Designing a minibinder for CD209 antigen-like protein E

The chemical problem at this site is to cover a mixed surface, where greasy side chains lie beside charged ones and exposed loop backbone. A binder has to bury the greasy parts without leaving polar groups short of partners. The target is CD209 antigen-like protein E from Cyprinoidei, possibly just one domain of it, and the binder is a helical protein of 88 residues.

Target sequence: MKNWSDSRQFCRDHGADLVIIKSKEKQSRVYSFIKENMGVSVWIGLSDIEIEGNMKWVDNSPLKEGFWLKGEPNDNGGNEDCVLMNTNPDLNNWNDISCSEKGRILCE

Starting binder: MTEAQKKFFAEIDRLYAKAKRAFAKSGDDIEPKLNVAFPYQLQIDALEDIGKEHPELAGLARQYKEKTKKMKAEVLASIAEVRKARSQ

A model of the two together, with the target as the first chain:
Amino acid sequence: MKNWSDSRQFCRDHGADLVIIKSKEKQSRVYSFIKENMGVSVWIGLSDIEIEGNMKWVDNSPLKEGFWLKGEPNDNGGNEDCVLMNTNPDLNNWNDISCSEKGRILCE
Amino acid sequence: MTEAQKKFFAEIDRLYAKAKRAFAKSGDDIEPKLNVAFPYQLQIDALEDIGKEHPELAGLARQYKEKTKKMKAEVLASIAEVRKARSQ
């Protein structure tokens, strides 16, 4: 398990990047893979590292619609936030947490 | 085929080469293997979609899909072997 930045670097070292999810169809496919093959939460390629409070995908596109857990995002602490997708069967299962936390890696 | 369709299949061929290198480097590490299998799954899904949307490509899409499924199965079998060894 790695923090968000190290997880991103792992993907980039393999010619990939962290997973991007911009549609409900993609969210469902990613969830199904995680549930079937991993059973754990994963980092996705979404953070506010460049501009605090402004979530942006690793392809530099802005976040439009997210698949957040009820009550998320809720951290206004002003620190870097990165997005973890958990295994909750409700397809609204993203959580914003500190980028220094450790998570599993999913590259595409 | 259109230029976009040619590009789609060329990217799949590029993925095969990239995935083979990553799988060869993975050793006994499950996480790198999962990260080879996941792009294969996305590719299988995309091939299914293009076959539905463009019936004239259904045969070609099916050939690519079967090859990708075989490659993914090889990676998943390797994951299963590592998990089995760790549980013994």
């Amino acid at each position: 398990m790695k923090n968000w930045s190290d997880s991103r670097q792992f993907c980039r070292d393999h010619g990939a990047d962290l997973v991007i999810i911009k549609s409900k169809e993609k969210q469902s496919r990613v969830y199904s893979f995680i549930k079937e093959n991993m059973g754990v939460s994963v980092w996705i390629g979404l953070s506010d590292i460049e501009i605090e409070g402004n979530m942006k995908w690793v392809d530099n596109s802005p976040l439009k619609e997210g698949f957040w857990l009820k009550g998320e995002p809720n951290d206004n602490g002003g620190n870097e936030d990165c997005v973890l997708m958990n295994t909750n069967p409700d397809l609204n299962n993203w959580n914003d947490i500190s980028c220094s936390e450790k998570g599993r890696i999913l590259c595409e | 085929m259109t230029e976009a369709q040619k590009k789609f299949f060329a990217e799949i061929d590029r993925l095969y080469a990239k995935a083979k290198r990553a799988f060869a480097k993975s050793g006994d590490d499950i996480e790198p293997k999962l990260n080879v299998a996941f792009p294969y799954q996305l590719q299988i899904d995309a091939l299914e979609d293009i076959g539905k949307e463009h019936p004239e490509l259904a045969g070609l899409a099916r050939q690519y899909k079967e090859k990708t499924k075989k490659m993914k199965a090889e990676v998943l079998a390797s994951i299963a072997e590592v998990r089995k060894a760790r549980s013994q």

Nothing here is tested at the bench: all structures and effects on binding are computed.

At the start, the binder's second helix makes most of the contacts. Its E31 and N35 hydrogen-bond to the target's loop backbone, L34, A37 and F38 gather around the target's F33, and D45 and D49 pair with the target's R29. Each design is built on, and compared with, the best one so far, which I call the template.

1. The model suggests that P to S at position 32, together with K to L at position 69, raises affinity. Binder position 32 only grazes the target's F10 before and after, and position 69, in the third helix, has no lasting contact either way. The binder's F38 even loses touch with the target's E108, so contacts don't explain the gain. Removing a proline may steady the second helix, but neither change is tested alone. Both enter the template.

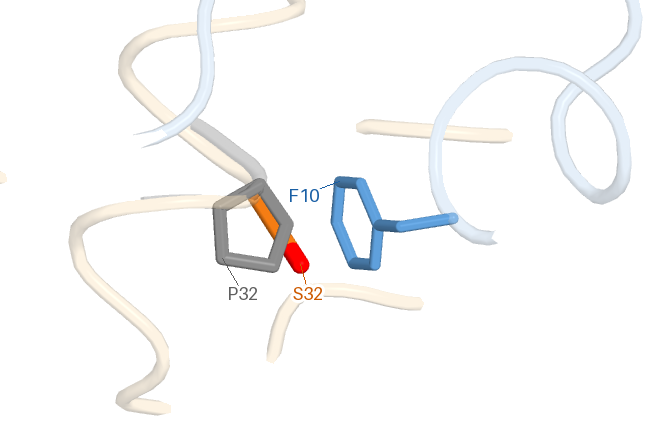
P to S at binder position 32 near the target's F10, with the old side chain gray, the new one orange and target residues blue. These views use one predicted model apiece and draw its polar contacts as dashes; the text follows the consensus of the predictions, so the two can differ.

2. With Q to S at position 41, predicted binding strength seems lower than for the template. The glutamine lies against the target's F33, whereas serine hardly reaches it. The longer side chain probably helps cover that ring, and Q41 stays.

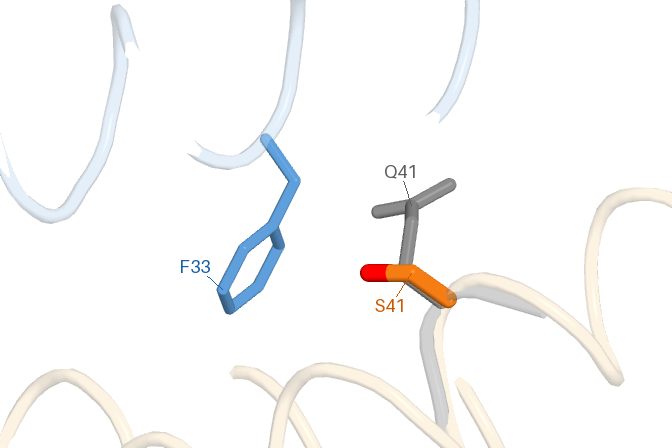
Q to S at position 41, beside the target's F33.

3. For this binder, F to M at position 38 is predicted to hinder binding severely. The phenylalanine nestles among the target's V19, V30, F33, L106 and C107. With methionine, the model cannot place the binder reliably. A flexible chain presumably fills this hydrophobic patch less well than a broad, rigid ring.

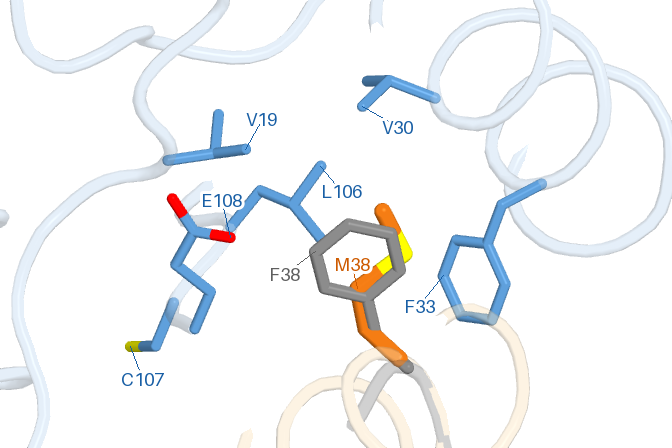
F to M at position 38, with the target's V19, V30, F33, L106, C107 and E108.

4. The design with E to F at position 31 and L to Y at position 76 is expected to perform far worse than the template. The binder's E31 rests against the target's I105 and hydrogen-bonds to its backbone, while L76, in the third helix, just brushes the target's N37. The new design has no trustworthy docked arrangement, and the blame cannot be divided between the two changes.

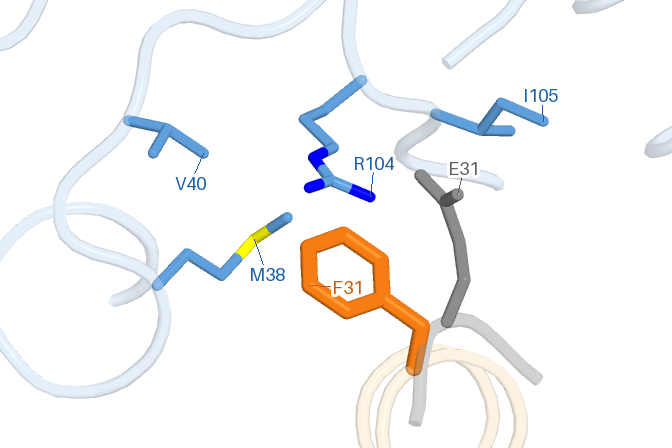
E to F at position 31, with the target's M38, V40, R104 and I105.

5. If Y replaces E at position 31, the target is predicted to find the binder a much looser partner. Tyrosine leans on the target's M38 and R104 but gives up both interactions with I105. An aromatic ring here is thus damaging on its own, perhaps because this spot beside an arginine prefers an acid.

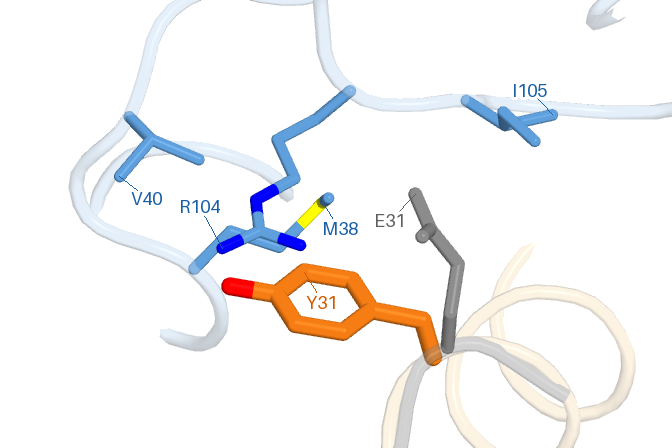
E to Y at position 31, with the target's M38, V40, R104 and I105.

6. According to the prediction, E to I at position 31 makes the binder much worse at holding the target. Isoleucine only skims the target's R104 and I105, and its side chain offers neither charge nor hydrogen bonding. A smaller hydrophobe is apparently no answer either.

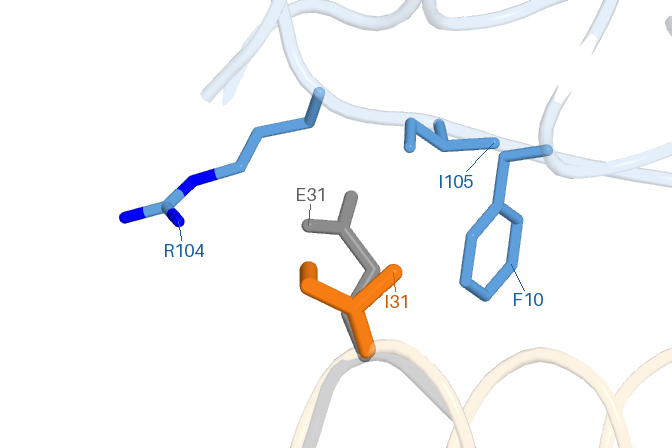
E to I at position 31, with the target's F10, R104 and I105.

7. The model suggests that F to L at position 38 leaves affinity far lower than before. No dependable binding mode emerges to replace the ring's contacts with the target's hydrophobic patch. Taken with methionine, this implies that greasiness is not enough and that size and shape matter.

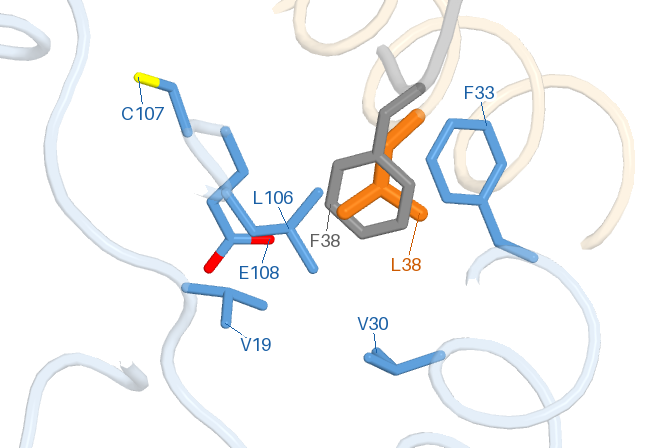
F to L at position 38, with the target's V19, V30, F33, L106, C107 and E108.

8. With L to Q at position 34, computed binding strength falls below the template's. Leucine touches the target's F33, N37 and M38. Glutamine keeps M38 and hydrogen-bonds to the backbone of N37, but that bond probably fails to repay the cost of putting an amide in a largely nonpolar spot.

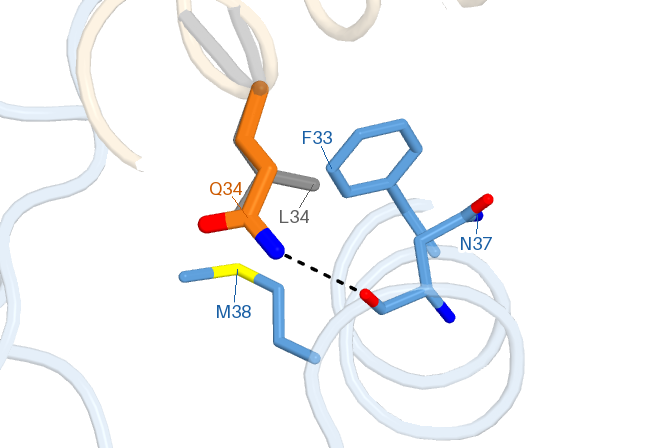
L to Q at position 34, with the target's F33, N37 and M38.

9. For this binder, I to L at position 50 is predicted to help binding. Neither residue makes lasting contact with the target, and the binder's L34 loses its contact with the target's F33, so the interface offers no explanation. Leucine generally suits a helix better than beta-branched isoleucine, which may be the reason. L50 joins the template.

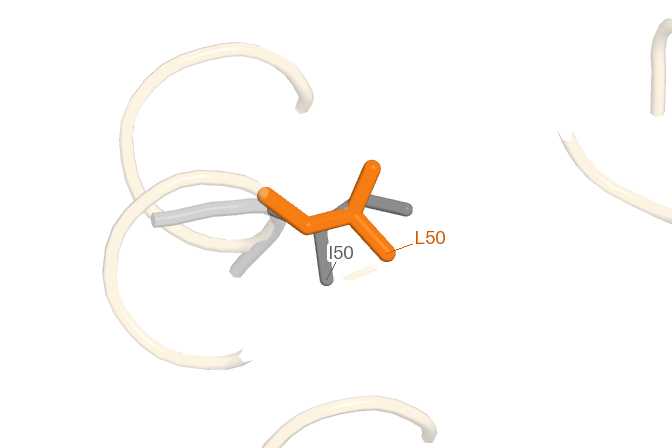
I to L at position 50, with no target residue near enough to draw.

10. Combining L to P at position 34 with Q to R at position 41 gives a design modelled to perform far worse than the template. The binder shifts on the target: position 34 moves from N37 and M38 to H14 and C107, and position 41 from F33 to E108. Despite some new contacts, the binder's K18 and E31 lose their hydrogen bonds to the backbone of the target's G15 and I105. Proline could distort the helix, but arginine may share the blame.

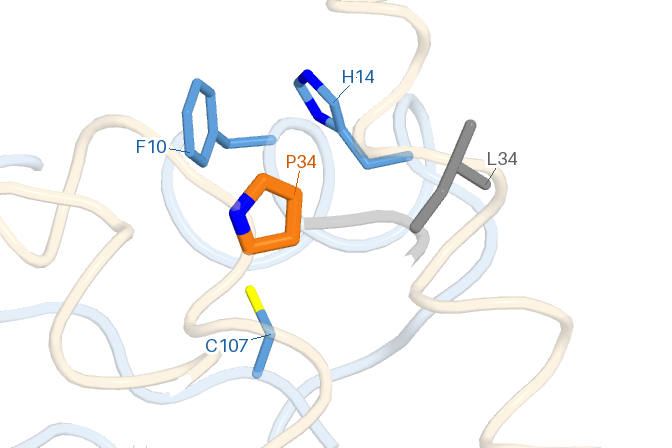
L to P at position 34, with the old binder overlaid on the new pose and the target's F10, H14 and C107 shown.

11. Put K in place of E at position 31, and the target is expected to find a far looser partner. The model no longer settles on a convincing complex. Reversing the charge where glutamate meets the target's I105 plausibly sets up repulsion with neighboring R104.

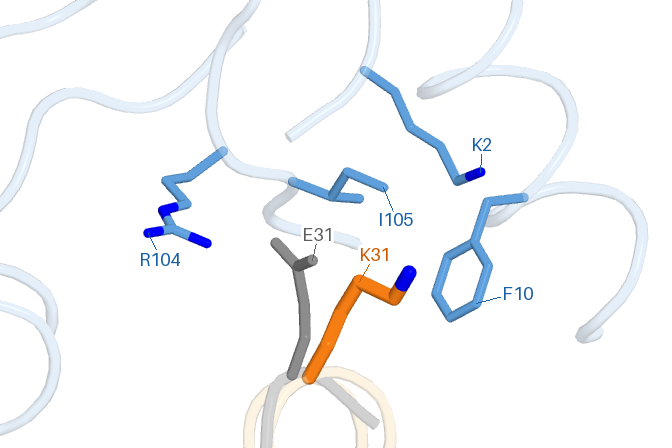
E to K at position 31, with the target's K2, F10, R104 and I105.

12. According to the prediction, P to A at position 39 makes the binder better at holding the target. Proline lightly brushes the target's C107, and alanine makes no lasting contact. Elsewhere, the binder's E48 gains a salt bridge to the target's R29 and E31 reaches the target's F10, while L42 leaves the target's K26. Alanine restores a backbone NH, so a more regular helix may seat these neighbors better. A39 is carried forward.

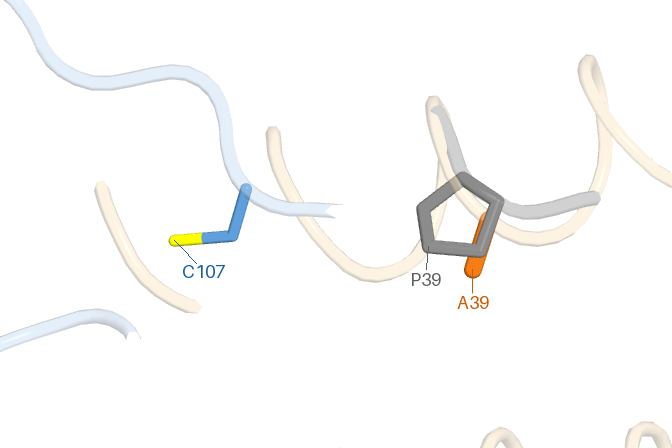
P to A at position 39, near the target's C107.

13. The model suggests that D to L at position 49 lowers affinity sharply. Aspartate forms a salt bridge with the target's R29, although it also sits near the like-charged E25. Leucine engages neither. The bridge appears to be worth much more than relief from that repulsion.

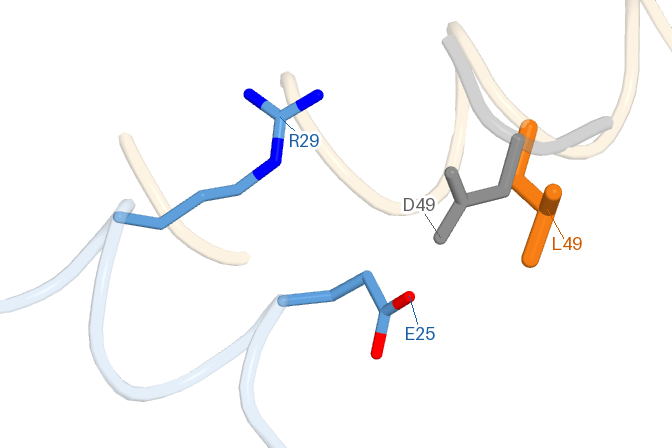
D to L at position 49, with the target's E25 and R29.

14. With E to D at position 31, predicted binding strength seems level with the template. By now the glutamate touches the target's F10 and I105, bonds to the I105 backbone and forms a salt bridge with R104. Aspartate keeps only F10 and the salt bridge, and the binder's F38 slips off the target's V30. Since every nonacidic replacement fares badly, the charge probably matters more than the backbone bond. The template keeps E31.

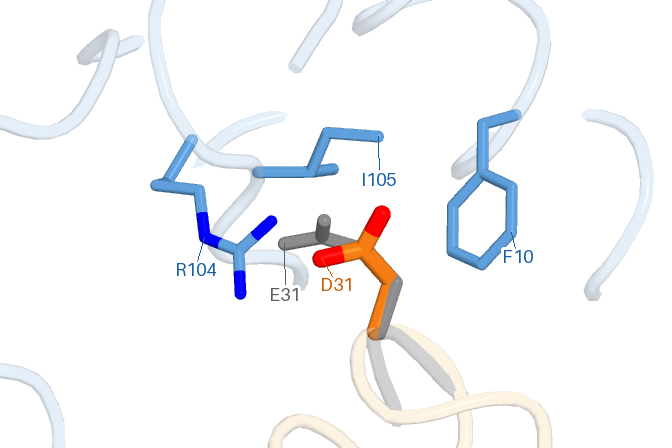
E to D at position 31, with the target's F10, R104 and I105.

15. For this binder, N to Q at position 35 is computed to be roughly binding-neutral. Both amides hydrogen-bond to the backbone of the target's I105 and C107. Glutamine loses contact with the target's L106, and the binder's E31 and F38 shed some packing, but the preserved bonds seem sufficient. N35 stays.

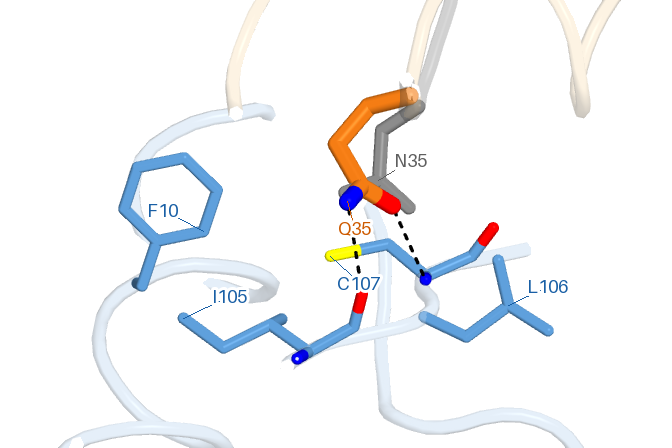
N to Q at position 35, with the target's F10, I105, L106 and C107.

16. The design with Q to E at position 63 is predicted to perform on a par with the template. Neither side chain at this third-helix position engages the target, so the added charge probably goes unnoticed. The change is not kept.

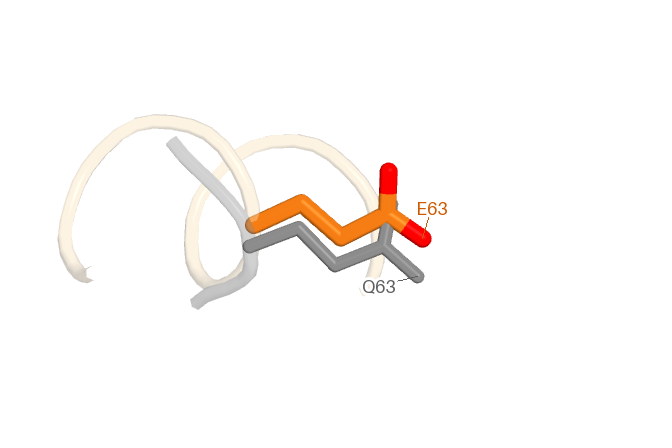
Q to E at position 63, with no target residue near enough to draw.

The best overall is design 12, which carries S32, A39, L50 and L69. It has a confidently modelled interface and is predicted to bind far better than the starting binder.

Final binder: MTEAQKKFFAEIDRLYAKAKRAFAKSGDDIESKLNVAFAYQLQIDALEDLGKEHPELAGLARQYKEKTLKMKAEVLASIAEVRKARSQ

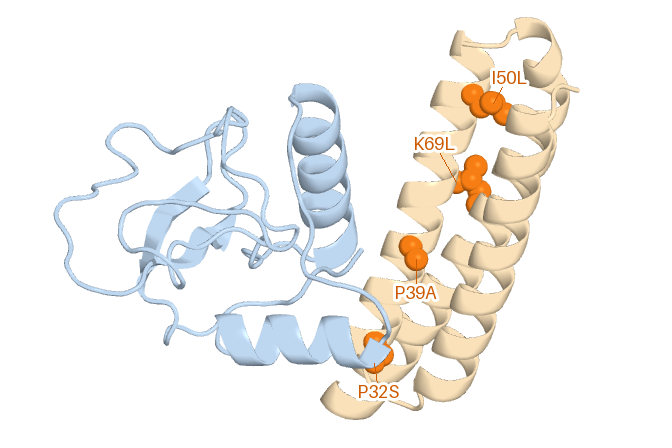
The final complex, with the target pale blue, the binder pale orange and the side chains that differ from the start as orange spheres.

So what does this target want? The predictions favor phenylalanine at binder position 38, against the target's V19, V30, F33, L106 and C107, flanked by leucine at 34 and glutamine at 41. They favor an acid at 31 near the target's R104, an amide at 35 for the loop backbone, and aspartate at 49, which joins D45 and E48 around the target's R29. They disfavor methionine or leucine at 38, hydrophobic or positive residues at 31, glutamine at 34, serine at 41 and loss of the acid at 49. All the predicted gains come from positions with little or no target contact, which suggests preserving the contact residues and giving their helix good helix formers, with prolines best avoided.